Student: The target is a bacterial lipoprotein, or possibly one domain of it: MRSLPWFLLVAACGPADADGVATADVVGVRVTGDAGAYTFAVSVRSDETGCDRYADWWEVLSADGSLVYRRVLDHSHPGEQPFERDGGPVQIAADERVLVRAHLSPDGYGGEGMEGTVADGFVSIEPAPGFALDLATEPPLPAGCLF

The starting design is a 69-residue minibinder: QEPALLAGLDENGEPYFVAVSEKGERRRLSRGLEEYFYAFLAEQGVDRERALRDAAVRNRAFRRYVAAN

Structure prediction before any mutation:
Amino acid sequence: MRSLPWFLLVAACGPADADGVATADVVGVRVTGDAGAYTFAVSVRSDETGCDRYADWWEVLSADGSLVYRRVLDHSHPGEQPFERDGGPVQIAADERVLVRAHLSPDGYGGEGMEGTVADGFVSIEPAPGFALDLATEPPLPAGCLF
Amino acid sequence: QEPALLAGLDENGEPYFVAVSEKGERRRLSRGLEEYFYAFLAEQGVDRERALRDAAVRNRAFRRYVAAN
Repeated sequence: MRSLPWFLLVAACGPADADGVATADVVGVRVTGDAGAYTFAVSVRSDETGCDRYADWWEVLSADGSLVYRRVLDHSHPGEQPFERDGGPVQIAADERVLVRAHLSPDGYGGEGMEGTVADGFVSIEPAPGFALDLATEPPLPAGCLF
Repeated sequence: QEPALLAGLDENGEPYFVAVSEKGERRRLSRGLEEYFYAFLAEQGVDRERALRDAAVRNRAFRRYVAAN
């Protein structure tokens, strides 16, 4: 039993919920600036429809699951997919290993992330289930959604 | 149509904002979102009272806010 064919549950691919959980995925990371004060430009693709389901932040985590930086998003982007938003300063060294991931309100952290270092670049990963889920209640948190 | 920001005064004379989506759906800004927008106005050198009075000034600033966020 090395894998369960969970695709068997997707017989009716209606809206975004047919194949599984709606997600916000990080699909690109571009970095400028200098060590200790980087600007991250992060591209997110999300199954968002408006304020009832939207990417409400992206974030940078250290290898131990600590929050390094969060970019809170104030509105949905249903007509702009993928979208890129920058944030900083991200206070890491060039060789510091980090995970970049996005959060979908209300579905959570189920999407693809990108992992790497500024020096070596970033590659797509599927984060371990349950990794640092408690960060969803850590500030900074969204103040609301414009649209 | 583009998202827009309406401004008004409540029954106590206090200003408030309403965001209007491309589809015309309305959402009153929370206090937290109001503070973020006011901070953005200050950062852009836009006078708060002018943004309340003048829809063109307000919506130019709002479009920049939306593009950055």

How does it sit on the target?

Tutor: The structures and binding effects are all computed rather than measured, so they may be mistaken. Binder Leu33, in the first helix, lies against target Asp74 and the target loop from Ala143 to Leu146. From the binder's third helix, Phe62, Tyr65 and Val66 cover target Leu146, Phe147, Asp74 and His75. The binder's last residues hydrogen-bond to target Arg71 and Arg85.

Student: The first mutant changes binder Pro3 to Val, Gly8 to Phe, Phe17 to Leu and Ser30 to Thr. In the loops, Pro3 touches target Phe147 and Ser30 hydrogen-bonds to the backbone of target Ala143. The two strand positions have no steady contact. What happens?

Tutor: Predicted affinity rises, and this becomes the parent sequence, the one later mutants build on. Val3 and Thr30 keep the old contacts, and binder Ser21 now meets target Phe147. The strands may settle differently, but no single change can take the credit.

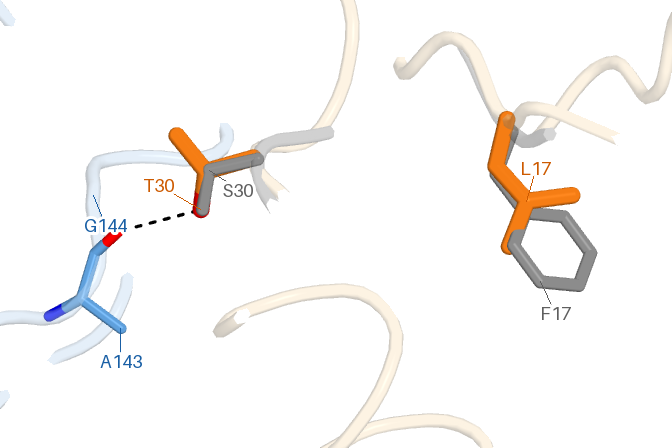
Ser30 to Thr and Phe17 to Leu, old side chains gray and new ones orange, with target Ala143 and Gly144 in blue. Each close-up shows one of several predicted models, with close polar atoms joined by dashes; the discussion ignores those that don't recur across predictions.

Student: What about Ala67 to Arg, in the third helix? The alanine only grazes target Arg85.

Tutor: Predicted binding is essentially unchanged, so the parent sequence stays. The arginine also just brushes Arg85, and its extra length seems to find nothing useful.

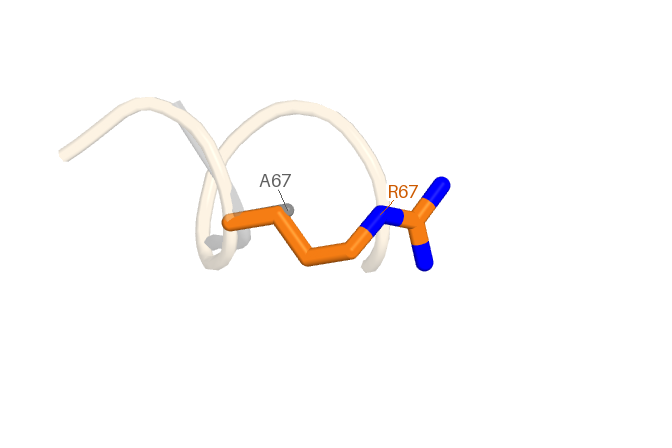
Ala67 to Arg, with no target residue near enough to draw.

Student: Next, Val3 goes back to Pro, beside target Phe147, and Leu33 goes to Gln, against target Asp74 and the Ala143 loop.

Tutor: Predicted affinity falls sharply. Pro3 still touches Phe147, but Gln33 loses target Asp74 and Cys145. Binder Thr30 loses its hydrogen bond, and Phe62 leaves target Leu146. A polar amide probably suits leucine's snug site poorly, though this pair doesn't separate the two changes.

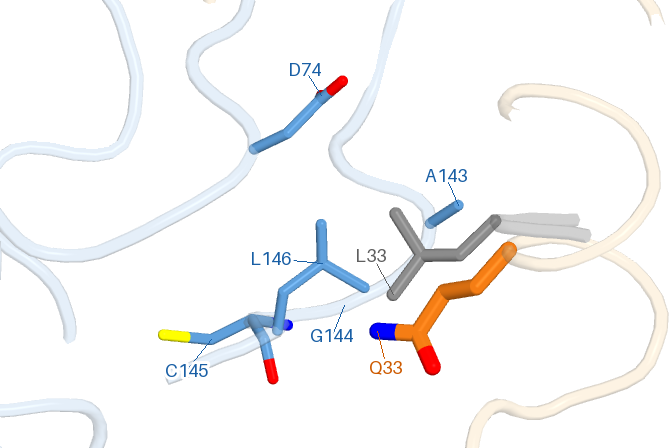
Leu33 to Gln, with target Asp74 and Ala143 through Leu146.

Student: Suppose we combine Glu2 to Leu, Glu22 to Ala, Tyr36 to Arg and Val66 to Ile. Neither loop glutamate has a steady contact. Tyr36, in the first helix, rests on target Ala143, and Val66 on target His75 and Phe147.

Tutor: Predicted binding is much weaker. Yet Arg36 forms a salt bridge with target Asp74, albeit near positive target Arg71. Ile66 keeps valine's contacts, and both it and Ala67 gain backbone hydrogen bonds to target Arg85. These contacts don't explain the loss.

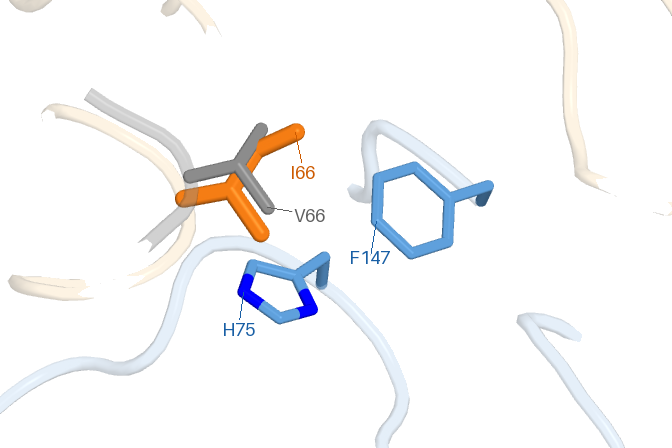
Val66 to Ile, with target His75 and Phe147.

Student: And Arg27 to His with Tyr65 to His? Arg27, on the third strand, touches target Cys51. Tyr65 hydrogen-bonds to target Asp74 and lies against it and Leu146.

Tutor: There is a large fall in predicted affinity, and no reliable binding position emerges. Histidine may be too short to do both of tyrosine's jobs, but either change could be responsible.

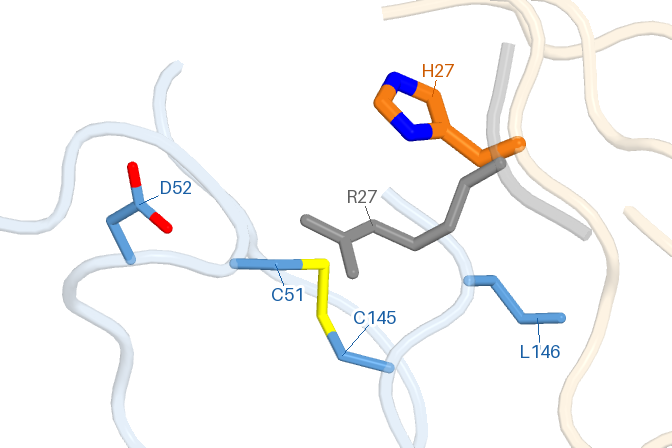
Arg27 to His, laid onto the parent's pose, with target Cys51, Asp52, Cys145 and Leu146.

Student: Another mutant has Ala19 to Leu, Ser21 to Gly, Leu33 to Gln and Val66 to Met. On the second strand, Ala19 touches target Leu146 and Ser21 touches Phe147. Leu33 and Val66 meet that same target loop.

Tutor: Predicted binding is far weaker. The binder can't be placed with confidence, so its new contacts are unknown. Disturbing several residues around one loop may spoil the fit.

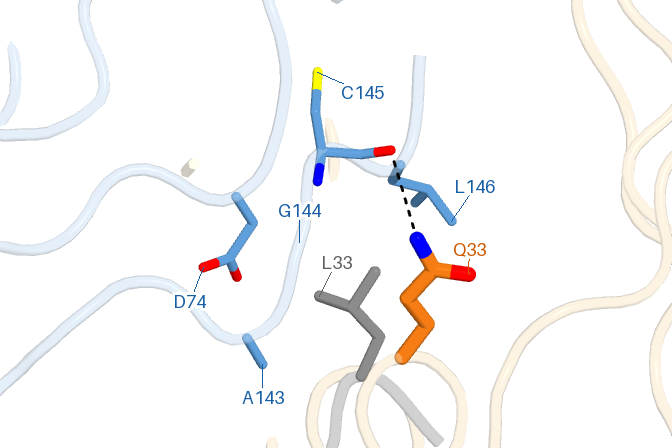
Leu33 to Gln, shown with target Asp74 and the Ala143 to Leu146 stretch.

Student: How about Ala19 to Ile, Phe62 to Met, Tyr65 to Asn and Ala68 to Met? The first three all touch target Leu146, and the Ala68 backbone hydrogen-bonds to target Arg71.

Tutor: Predicted affinity falls steeply, with no trustworthy arrangement of the complex. Removing two aromatic rings plausibly strips cover from Leu146 and its neighbors, although the other changes may contribute.

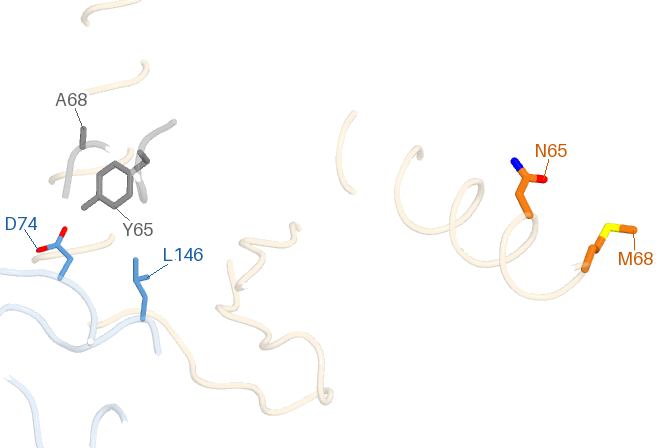
Ala68 to Met and Tyr65 to Asn, laid onto the parent's pose, with target Asp74 and Leu146.

Student: What does Ala55 to Glu do? It sits in the third helix with no steady target contact.

Tutor: Predicted binding is stronger, and Glu55 joins the parent sequence. It has no steady contact either, though binder Ala19 now reaches target Phe147. The benefit may be indirect, through charge or helix stability, but the contacts don't settle that.

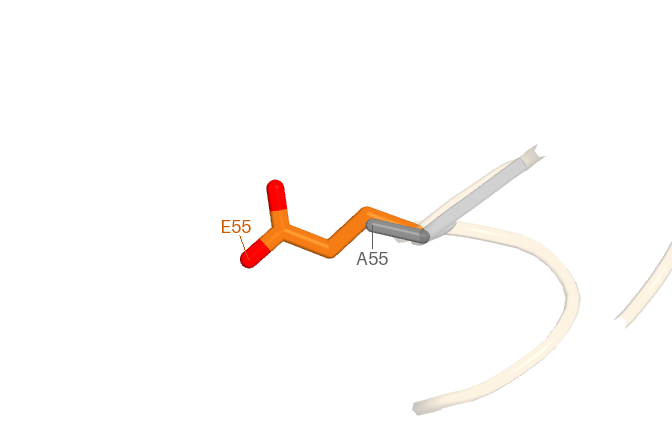
Ala55 to Glu, with no target residue within drawing range.

Student: Then Leu33 to Val with Ala67 to Ser? Here Leu33 touches target Asp74, Gly144, Cys145 and Leu146, while Ala67 skims target Arg85.

Tutor: Predicted affinity falls. Val33 keeps Gly144 and Leu146 but loses Asp74 and Cys145. Ser67 still skims Arg85, and binder Arg27 gains contact with Leu146. Valine is hydrophobic, but probably too short to fill leucine's place.

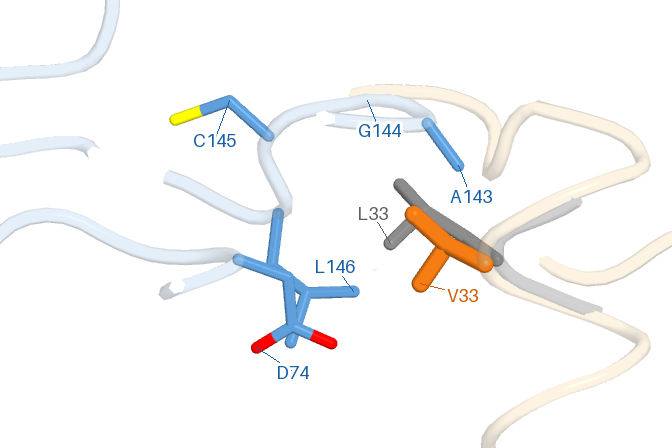
Leu33 to Val, with target Asp74 and Ala143 through Leu146.

Student: On the strands, what about Ser21 to Glu and Arg27 to Lys? They touch target Phe147 and Cys51, respectively.

Tutor: That pair makes predicted binding much weaker. Glu21 still meets Phe147, but Lys27 hardly reaches Cys51 or Leu146. Binder Ala19 loses target Leu146, while Tyr36 gains target Asp74. A charge beside a nonpolar ring could be costly, as could looser packing at position 27.

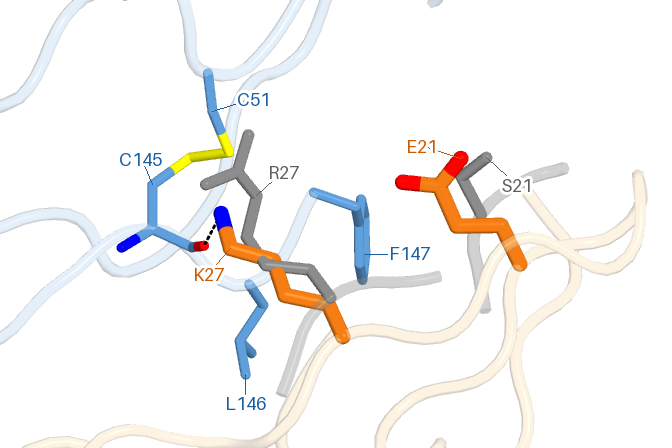
Arg27 to Lys and Ser21 to Glu, with target Cys51, Cys145, Leu146 and Phe147.

Student: Now take Val3 to Pro, Leu17 to Phe, Leu33 to Ala and Tyr36 to Arg. Val3 touches target Phe147, Leu17 has no steady partner, Leu33 spans target Asp74 and the Leu146 loop, and Tyr36 touches target Ala143.

Tutor: Predicted affinity falls a long way. Pro3 keeps Phe147, Arg36 makes a salt bridge with Asp74, and binder Asn69 gains a backbone hydrogen bond there. However, Ala33 only grazes the loop, and Ala19 loses Phe147. The new polar contacts may not make up for a gap where leucine sat.

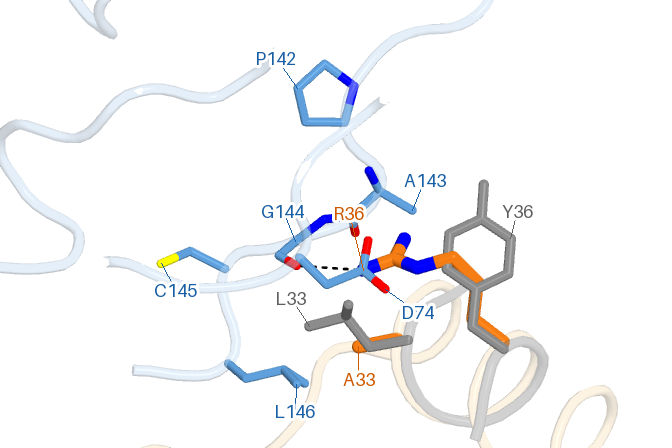
Leu33 to Ala and Tyr36 to Arg, with target Asp74 and Pro142 through Leu146.

Student: What of Arg27 to Phe, Leu33 to Asn, Tyr36 to Phe and Ala67 to Gly? In order, their target partners are Cys51, Asp74 and the Leu146 loop, Ala143 and, faintly, Arg85.

Tutor: Predicted binding is far weaker. Phe27 shifts to target Leu146 and Phe147, Phe36 keeps Ala143, and the Gly67 backbone hydrogen-bonds to Arg85. Asn33 bonds to the backbone of target Gly144 but loses Asp74 and Cys145. Binder Ala19 and Tyr65 both leave Leu146, so lost packing probably outweighs the new bonds.

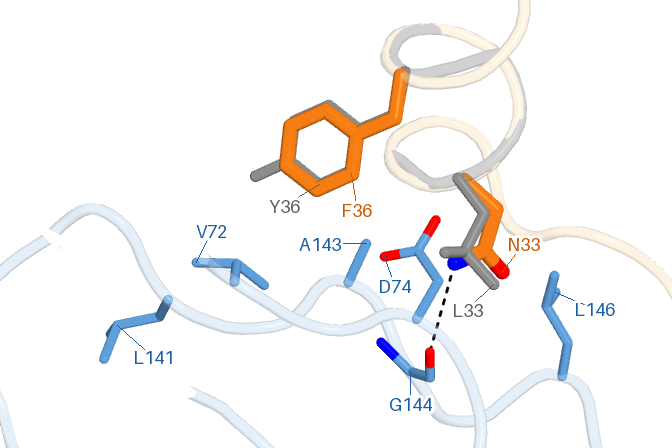
Leu33 to Asn and Tyr36 to Phe, the parent laid onto the new pose, with target residues including Asp74, Ala143, Gly144 and Leu146.

Student: In the first helix, what about Glu34 to Gln with Tyr36 to Arg? Glu34 has no steady contact, and Tyr36 rests on target Ala143.

Tutor: Predicted affinity rises, and both changes enter the parent sequence. Arg36 lies against target Asp74 and forms a salt bridge, despite the like charge of target Arg71 nearby. Gln34 has no steady contact. The bridge is a plausible reason, though removing Glu34's charge may matter too. The earlier Arg36 mutants may have suffered from their other changes, including those at Val66 or Leu33.

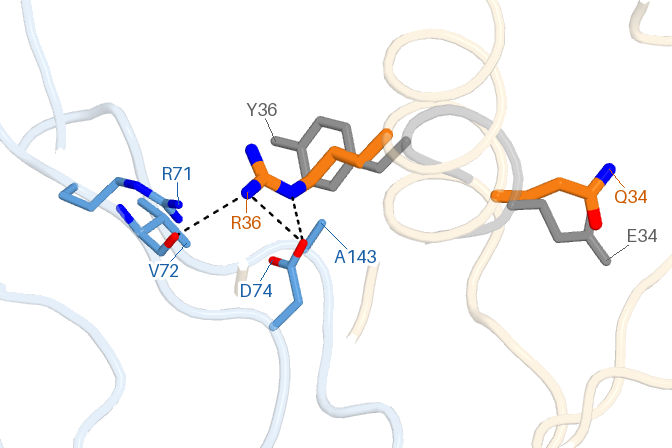
Tyr36 to Arg and Glu34 to Gln, with target Arg71, Val72, Asp74 and Ala143.

Student: Next come Leu33 to Glu, Tyr65 to His, Ala67 to Glu and Asn69 to Arg. Leu33, Tyr65 and the terminal Asn69 all touch target Asp74. Asn69 also hydrogen-bonds to target Arg71, and the Ala67 backbone to target Arg85.

Tutor: Predicted affinity falls heavily, and the binder's placement becomes uncertain. Glu33 near Asp74 and Arg69 near Arg71 would each bring like charges together, which may compound the loss of leucine and tyrosine.

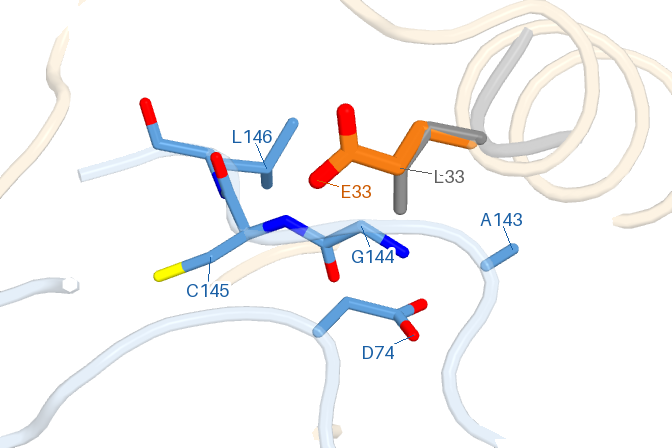
Leu33 to Glu, laid onto the parent's pose, with target Asp74 and Ala143 through Leu146.

Student: And Phe62 to Glu alone? Its ring lies against target Leu146 and Phe147.

Tutor: Predicted binding is much weaker. Glu62 scarcely reaches Leu146, and binder Ala19 and Ser21 also lose Phe147. The ring appears to hold together a hydrophobic cluster that a carboxylate can't support.

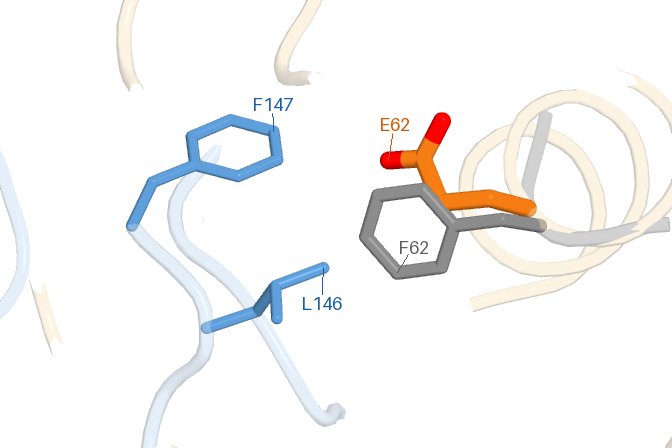
Phe62 to Glu, with target Leu146 and Phe147.

Student: What about Leu33 to Asn by itself? The leucine touches target Asp74 and Ala143 through Leu146.

Tutor: Predicted affinity falls sharply. Asn33 hydrogen-bonds to the backbone of target Gly144, and Asn69 gains a backbone bond to Asp74. But Asn33 loses Asp74 and Cys145, Arg36 no longer nestles against Asp74, and Ala19 leaves target Phe147. This isolates position 33 and suggests that nonpolar bulk is worth more there than a hydrogen bond.

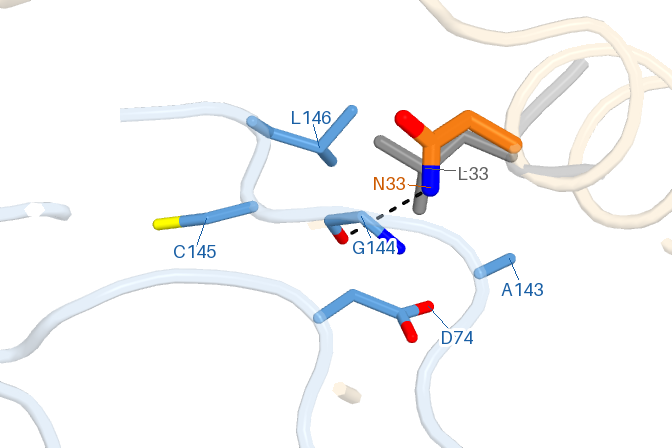
Leu33 to Asn, with target Asp74 and Ala143 through Leu146.

Student: Consider Val3 to Phe, Leu33 to Ala, Arg36 to Phe and Phe62 to Tyr. Val3 and Phe62 touch target Phe147, Leu33 and Phe62 touch target Leu146, and Arg36 pairs with target Asp74.

Tutor: The result is far weaker predicted binding, with no dependable placement. These changes shrink the central leucine, rule out the salt bridge and may crowd Phe147, but their effects can't be separated.

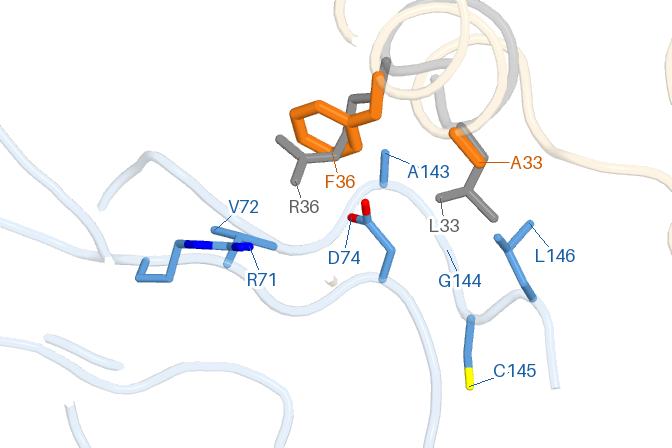
Leu33 to Ala and Arg36 to Phe, with target Arg71, Val72, Asp74 and Ala143 through Leu146.

Student: What does Val66 to Gln do? The valine touches target His75 and Phe147, and its backbone hydrogen-bonds to His75.

Tutor: Predicted affinity falls greatly. Gln66 keeps the backbone bond and Phe147 but no longer rests against His75. Binder Ala19 loses target Leu146 and Phe147, and Ser21 loses Phe147. A compact nonpolar side chain probably helps this whole patch fit.

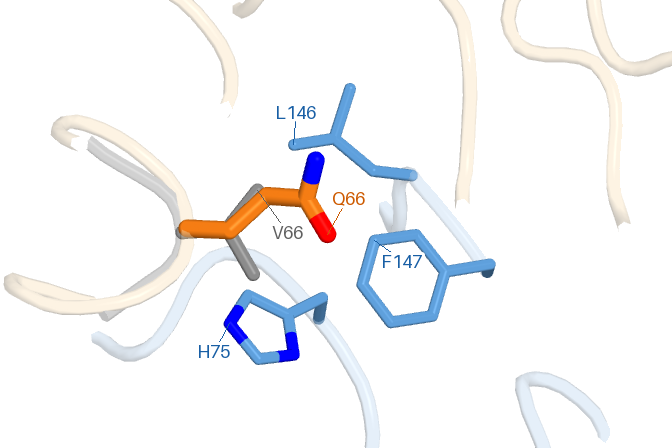
Val66 to Gln, with target His75, Leu146 and Phe147.

Student: Which design is best overall?

Tutor: It carries Pro3 to Val, Gly8 to Phe, Phe17 to Leu, Ser30 to Thr, Glu34 to Gln, Tyr36 to Arg and Ala55 to Glu. Its predicted binding is much stronger than the starting design's, and its interface is modelled with confidence. The sequence is: QEVALLAFLDENGEPYLVAVSEKGERRRLTRGLQERFYAFLAEQGVDRERALRDEAVRNRAFRRYVAAN

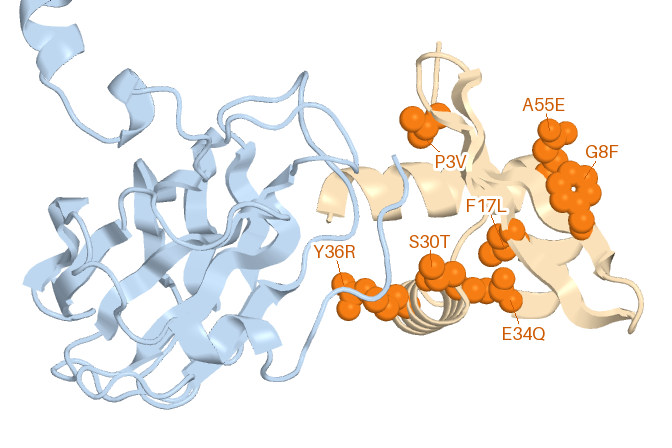
The final complex, target pale blue and binder pale orange, with side chains that differ from the start as orange spheres.

Student: So what does this target want from a binder?

Tutor: The predictions favor close nonpolar packing around the target's Ala143 to Phe147 loop. Single changes give the clearest support to binder Leu33 for its reach, Phe62 for its ring and Val66 for its compact fit, while small residues at 19 and 21 line that patch. At target Asp74, the predictions favor a hydrogen-bonding Tyr65 and a positive Arg36, and beside target Cys51 they favor keeping Arg27, although that evidence comes from combined changes. They disfavor shrinking position 33 or putting polar or charged side chains at 33, 62 or 66, even when a new hydrogen bond appears.